User: What surface does this nanobody cover on its target, an ATP-binding domain-containing protein from Bacillales?

Target: MRYEFEEIKKMIYGFLKSEFHSLGIICKTQVQAREVNQTIKNLSKDVYLLSFDSEEYHEGIIITSTHMAKGLEFDQVIVPFVDEPTYHTELDKSLLYIACTRAMHKFDLLYSGDRTLLLRSE

Starting binder: QVQLVESGGGVVQTGDSLMLSCTVSGHILSFPAVGWFRQTPRKQREFVAAILTREDLGIYGNSVKGRFTVSRDNAKNMVYLRMNSLKPEDTAVYFCAVPRSGGTVSSEPEAFSYWGQGTQVTVSS

This is the structural model for those sequences.
């Protein structure tokens, strides 16, 4: 968990130096999106959590879930928490694909948990 | 030491199909993805496609969506790039690559640690 947030921070700093205008951090669920927001909201004044109760779209860094991100496009997308408990079913894999397709230019998938266990499953 | 070898390149005509293969030393499930990139002279490598190895899920660059398909054969430690409806703009050296085993999966070439030597694809008008 903590290592994914350090990677997210690095990518936010890279985005802020780039020519890109929009970064989407797209989680499977709104609960995960709120957790990311709590951790990174103070890194930039342009960090916004997009939830069902939020009607205002902002340019900058948008944290949200796949359902809320449908129909939106971002210059850059980060998908955190890519692990078997989160993206387990065929429906979950479709959500992962949808999240990645919100990216116009650049995407990153951040695997959480012990990647070594996944690499040992042959 | 990871070694990757591309094969299947050649000269084809506009509209043709071609399939590239990437043989990966060791087990491809040891890596979170196998990516395909392409490069023309004096340009940086462009993301083409990747397959997420555990998820068996293909992800595509915008210029190739709908035309290219990535797939895998775990038993043979091979990944394939099927290229349909080829255009002169697809002319490039095609590389397969993997990130380090604990790394992220990204559309950026800098996230990939091991690269093949490349195979030339040339699409005539």
């Amino acid at each position: 968990m903590r290592y994914e947030f350090e990677e997210i921070k690095k990518m936010i700093y890279g985005f802020l130096k780039s020519e890109f205008h929009s970064l989407g951090i797209i989680c499977k669920t709104q609960v995960q999106a709120r957790e990311v927001n709590q951790t990174i909201k103070n890194l930039s004044k342009d960090v916004y959590l997009l939830s069902f109760d939020s009607e205002e779209y902002h340019e900058g860094i948008i944290i949200t879930s796949t359902h809320m991100a449908k129909g939106l496009e971002f210059d850059q997308v980060i998908v955190p928490f890519v692990d078997e408990p989160t993206y387990h079913t065929e429906l979950d894999k479709s959500l992962l694909y949808i999240a990645c397709t919100r990216a116009m230019h650049k995407f990153d998938l951040l695997y959480s948990g012990d990647r070594t266990l996944l690499l040992r499953s042959e | 030491q990871v070694q990757l070898v591309e094969s299947g390149g050649g000269v084809v005509q506009t509209g043709d199909s071609l399939m590239l293969s990437c043989t990966v030393s060791g087990h491809i499930l040891s890596f979170p993805a196998v990516g395909w990139f392409r490069q023309t002279p004096r340009k940086q490598r462009e993301f083409v496609a990747a397959i997420l190895t555990r998820e068996d899920l293909g992800i595509y660059g915008n210029s190739v969506k709908g035309r290219f398909t990535v797939s895998r054969d775990n038993a043979k430690n091979m990944v394939y790039l099927r290229m349909n409806s080829l255009k002169p703009e697809d002319t490039a050296v095609y590389f397969c690559a993997v990130p380090r085993s604990g790394g992220t999966v990204s559309s950026e070439p800098e996230a990939f640690s091991y690269w093949g030597q490349g195979t030339q694809v040339t699409v005539s008008s």

Model: It covers the target's strand from K106 to L110, the neighbouring loops, and a helix bearing K93, L96, Y97 and C100. The binder's CDR3 pairs with the strand, while CDR2 lies against the helix. Numbering is sequential along each chain. All structures and binding effects here are computed, not measured.

User: True or false: G103Y is predicted to bind less tightly than the incumbent, our best design so far.

Model: False; predicted binding is roughly equal, so the start stays. This CDR3 glycine has no steady contact, whereas tyrosine hydrogen-bonds to the target's E7 and touches M11, D108 and L110. The pose shifts and contacts are traded elsewhere, perhaps cancelling the gain.

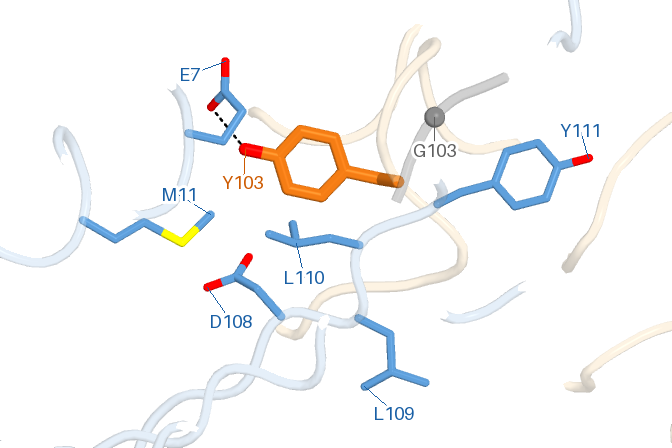
G103Y near target E7, M11 and L110, with the old binder laid onto the new pose, the old side chain gray, the new orange and target residues blue. In every panel, a dashed line is a polar contact in that particular model; the text goes by what most predictions agree on, which may be fewer bonds.

User: Pick the word for predicted binding with S107M: stronger or weaker?

Model: Weaker. This CDR3 serine hydrogen-bonds to the backbone of target F107. Methionine keeps the backbone pairing and adds packing on target K106, but cannot make that side-chain bond, which probably matters here.

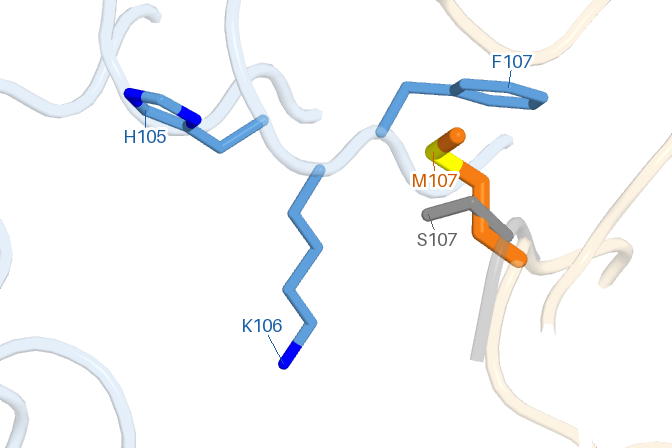
S107M beside target H105, K106 and F107.

User: Does S107N make this a weaker binder in the model?

Model: No, a far stronger one, and it becomes the incumbent. Asparagine hydrogen-bonds to the backbone of target H105 as well as F107, and packs against K106 and F107. Its amide seems well matched to the exposed strand edge.

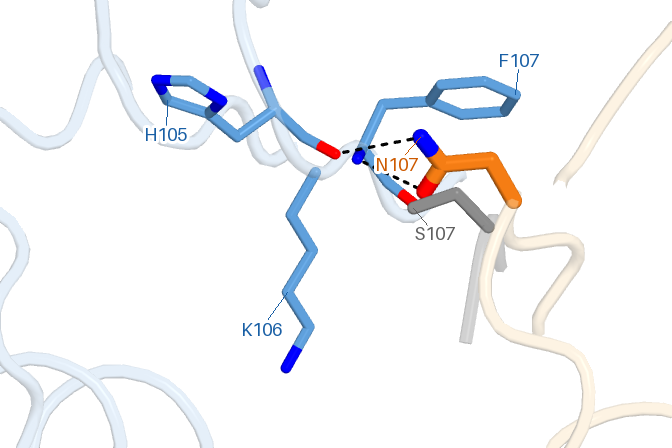
S107N with target H105, K106 and F107.

User: How does E55Y compare with the incumbent in predicted affinity?

Model: It outperforms it and is carried forward. The CDR2 glutamate touches target K93 and hydrogen-bonds to Y111. Tyrosine instead nestles among V82, Y87, L96 and Y111 and bonds to Y87's backbone, keeping its own backbone bond to K93. A ring plausibly suits this largely hydrophobic pocket better than a charge.

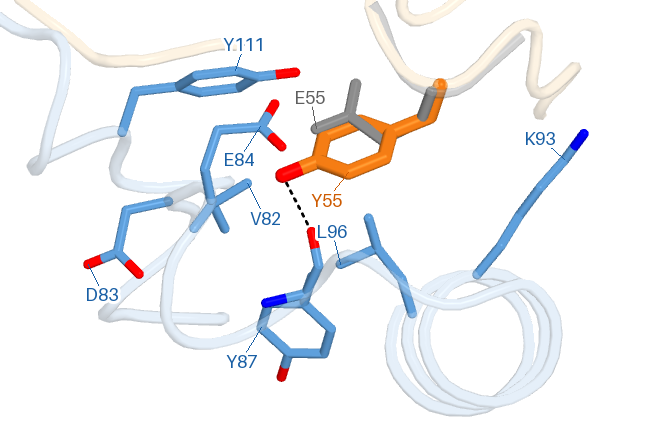
E55Y among target V82, Y87, L96 and Y111.

User: Suppose L57W were present. Would predicted binding be poorer?

Model: Yes, poorer. The CDR2 leucine rests on target L96 and Y97. Tryptophan leaves Y97 for Y87, D92 and K93, while binder Y55 loses its hold on K93 and L96. The larger ring may crowd its neighbour.

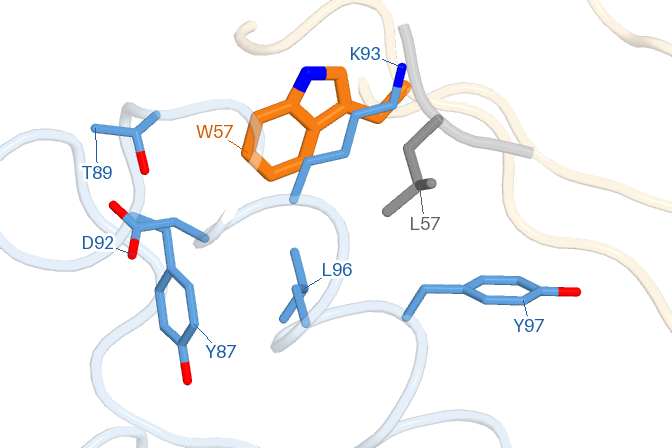
L57W near target Y87, K93, L96 and Y97.

User: Is predicted binding lower or higher after N107Y?

Model: Much lower. Tyrosine lies against target H105, K106 and F107 but lacks asparagine's bonds to their backbone, and binder S106 loses its bond to F107. As with methionine, bulk seems a poor substitute for hydrogen bonding.

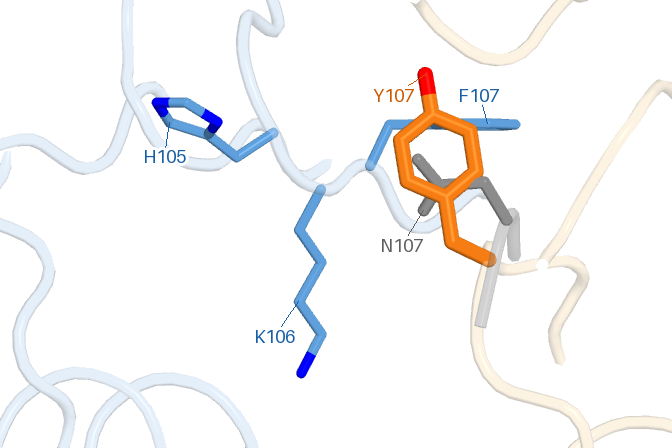
N107Y alongside target H105, K106 and F107.

User: True or false: G58M, G103P and N107G together lower predicted affinity.

Model: True, by a wide margin. Methionine in CDR2 only grazes target Y97, as glycine does, and proline gains Y3, E7 and a backbone bond with Y111. Glycine at 107 keeps only backbone pairing. Losing the amide is a likely cause, though the edits are not separated.

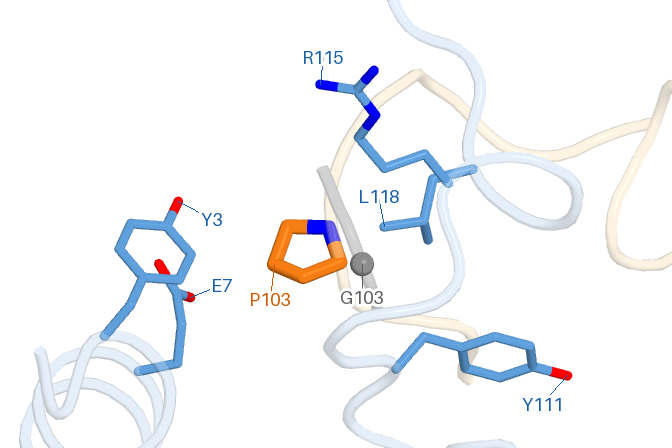
G103P near target Y3, E7 and Y111.

User: Stronger or weaker in the model with I59S?

Model: Far weaker. The CDR2 isoleucine sits against target Y97, C100 and F107, and a small polar serine presumably cannot cover that hydrophobic patch. The model finds no reliable pose, so the new contacts are unknown.

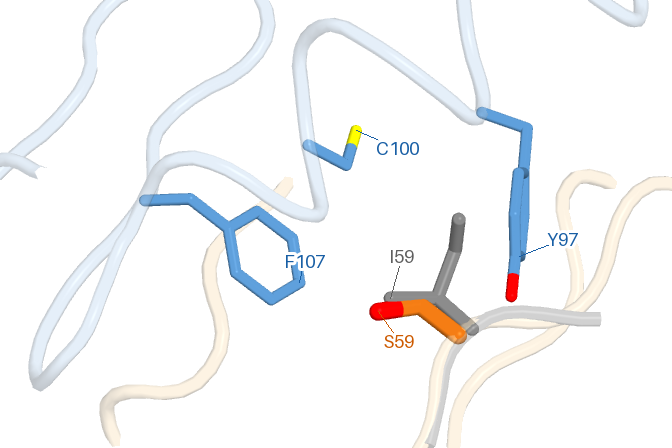
I59S with target Y97, C100 and F107.

User: Does G58L weaken predicted binding?

Model: Yes, it does. Leucine, like glycine, hardly reaches target Y97, and binder I59 loses contact with that residue. These small changes leave the cause unclear.

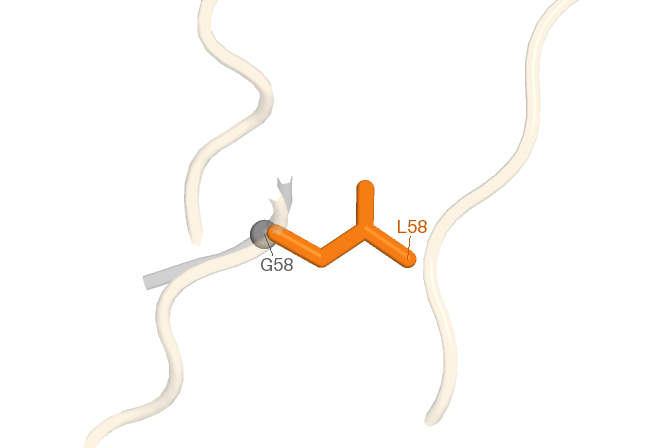
G58L, with no target residue close enough to draw.

User: How does a design with G102K, G103Y and T104I compare in predicted affinity?

Model: It beats the incumbent and replaces it, keeping all three CDR3 edits. The glycines have no steady contacts; now lysine brushes target Y111 and tyrosine pairs with its backbone. Isoleucine extends threonine's L110 contact to E7 and M11. Better strand pairing and packing may both help, but no single edit can take the credit.

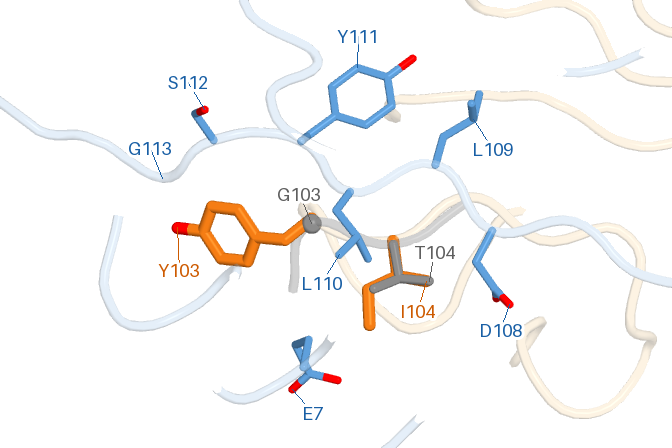
T104I and G103Y near target E7, L110 and Y111.

User: Suppose we add L52Y. Is the design expected to bind more poorly?

Model: Yes, more poorly. The CDR2 leucine touches target L109, whereas tyrosine moves to Y111. The pose shifts, and binder Y55 loses Y87 packing and its K93 backbone bond. The ring may be too large here.

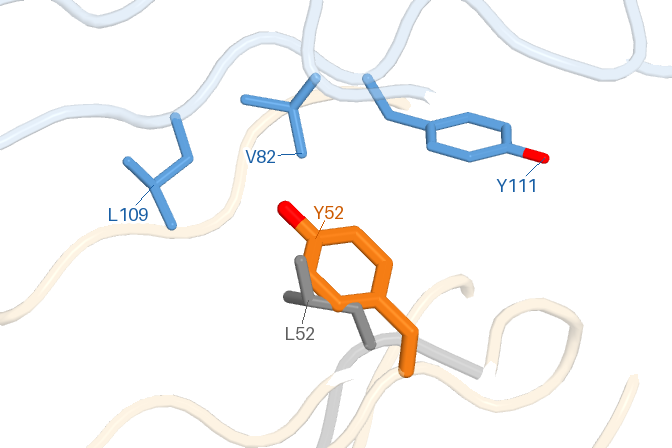
L52Y near target V82, L109 and Y111, with the old binder laid onto the new pose.

User: Is predicted binding lower or higher after L52Y, Y55N and V105F?

Model: Far lower. Binder Y52 now touches target V82, L109 and Y111, and in CDR3, F105 keeps valine's pairing with L109 while trading Y111 for F107. N55 merely skims E84, abandoning the tyrosine's pocket. That loss probably hurts, but its share is uncertain.

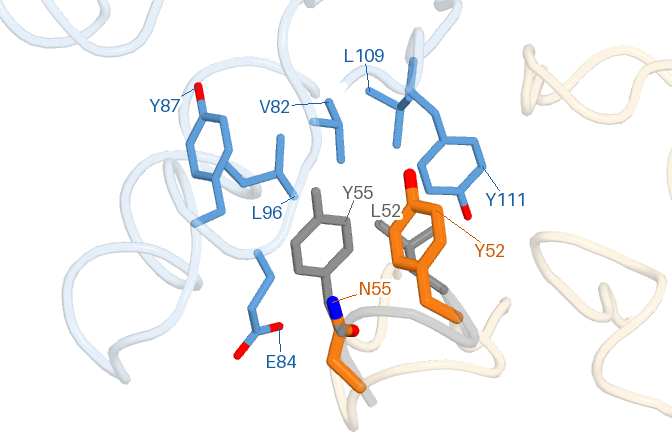
Y55N and L52Y near target V82, E84, Y87 and L109, with the old binder laid onto the new pose.

User: True or false: I59K is predicted to bind less tightly than the incumbent.

Model: True, much less tightly. Lysine retains target C100 and F107 but loses Y97. Together with the serine result, this suggests that the patch needs a nonpolar side chain.

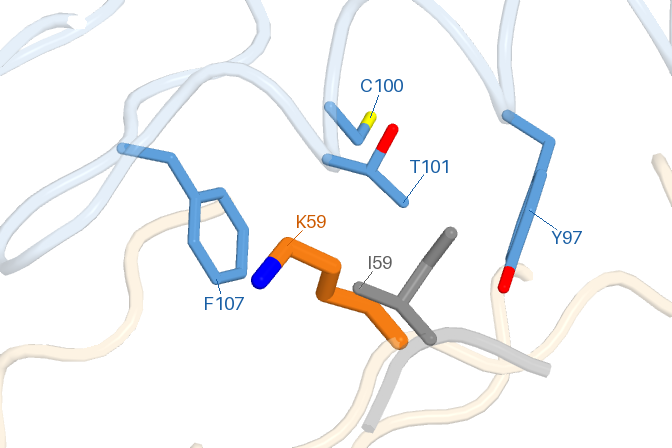
I59K beside target Y97, C100 and F107.

User: Is modelled binding stronger or weaker with G58P?

Model: Neither; about equal, so glycine stays. Proline also just grazes target Y97. Binder I59 loses Y97 here too, so that loss alone is unlikely to explain the G58L result.

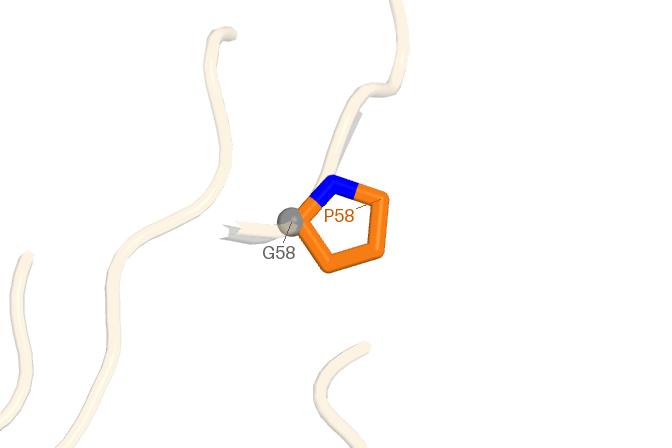
G58P, with no target residue near enough to show.

User: Does I104K make a weaker binder in the predictions?

Model: No, predicted binding is essentially unchanged, and isoleucine stays. Lysine keeps target L110 and exchanges packing on E7 and M11 for a salt bridge with E7. This mixed surface apparently accepts either chemistry.

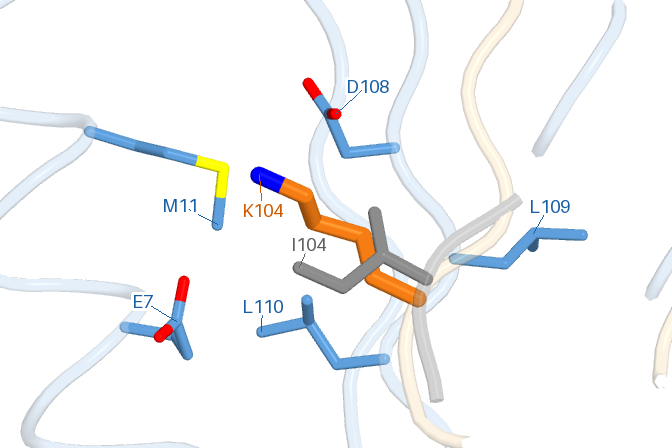
I104K near target E7, M11 and L110.

User: How does L57F compare with the incumbent in computed affinity?

Model: It falls short. Phenylalanine keeps leucine's contacts with target L96 and Y97, but binder Y55 loses L96 and I59 loses Y97. Like tryptophan, it seems to disturb the packing around it.

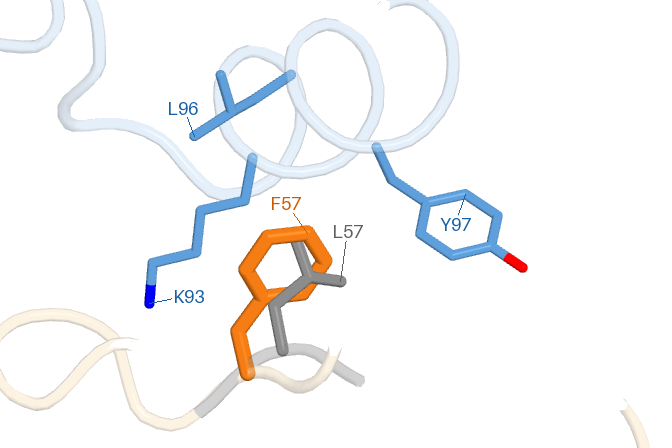
L57F against target K93, L96 and Y97.

User: Suppose L57N, Y103W and N107E were present. Would modelled binding be poorer?

Model: Yes, far poorer, with no trustworthy pose from which to read contacts. The edits replace the leucine on the target's helix, the tyrosine paired with Y111 and the amide bonded to the strand. Which matters most cannot be told.

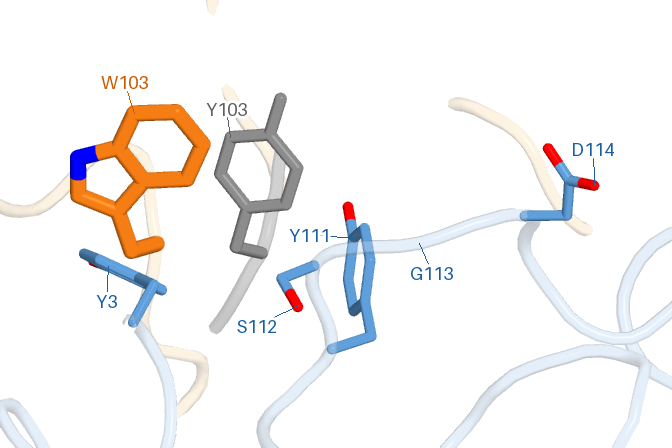
Y103W near target Y3, Y111 and S112.

User: Is predicted binding lower or higher after Y103F?

Model: Neither; essentially the same, so tyrosine stays. Phenylalanine keeps the backbone bond with target Y111 and adds contacts with R115, L118 and L119 to no clear benefit. The hydroxyl appears dispensable.

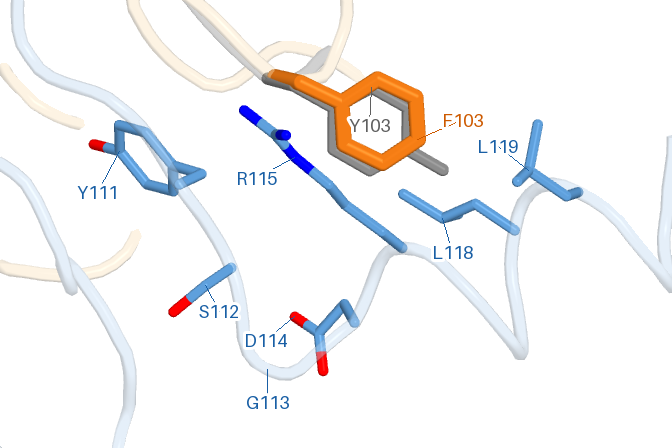
Y103F near target Y111, R115, L118 and L119.

User: Which design is best overall?

Model: The one carrying E55Y, G102K, G103Y, T104I and S107N. Its modelled interface is confident, and it is predicted to bind far better than the start.

Final binder: QVQLVESGGGVVQTGDSLMLSCTVSGHILSFPAVGWFRQTPRKQREFVAAILTRYDLGIYGNSVKGRFTVSRDNAKNMVYLRMNSLKPEDTAVYFCAVPRSKYIVSNEPEAFSYWGQGTQVTVSS

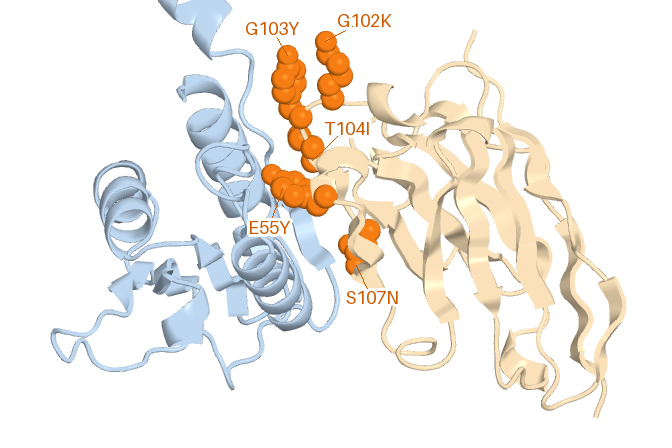
The final complex, with the target pale blue, the binder pale orange and side chains that differ from the start as orange spheres.

User: What does this target want from a binder?

Model: The predictions favor a CDR3 that pairs with the target's strand through binder positions 103, 105 and 107. Asparagine is preferred at 107, where it can bond to the backbone of target H105 and F107. Binder 103 accepts tyrosine or phenylalanine, and 104 accepts isoleucine or lysine.

In CDR2, they favor tyrosine at 55 for the pocket of target V82, Y87, L96 and Y111, leucines at 52 and 57, and isoleucine at 59 against target C100 and F107. They disfavor aromatic rings at binder 52 and 57, leucine at 58, polar or charged residues at 59, and bulky replacements at 107 that give up its hydrogen bonds.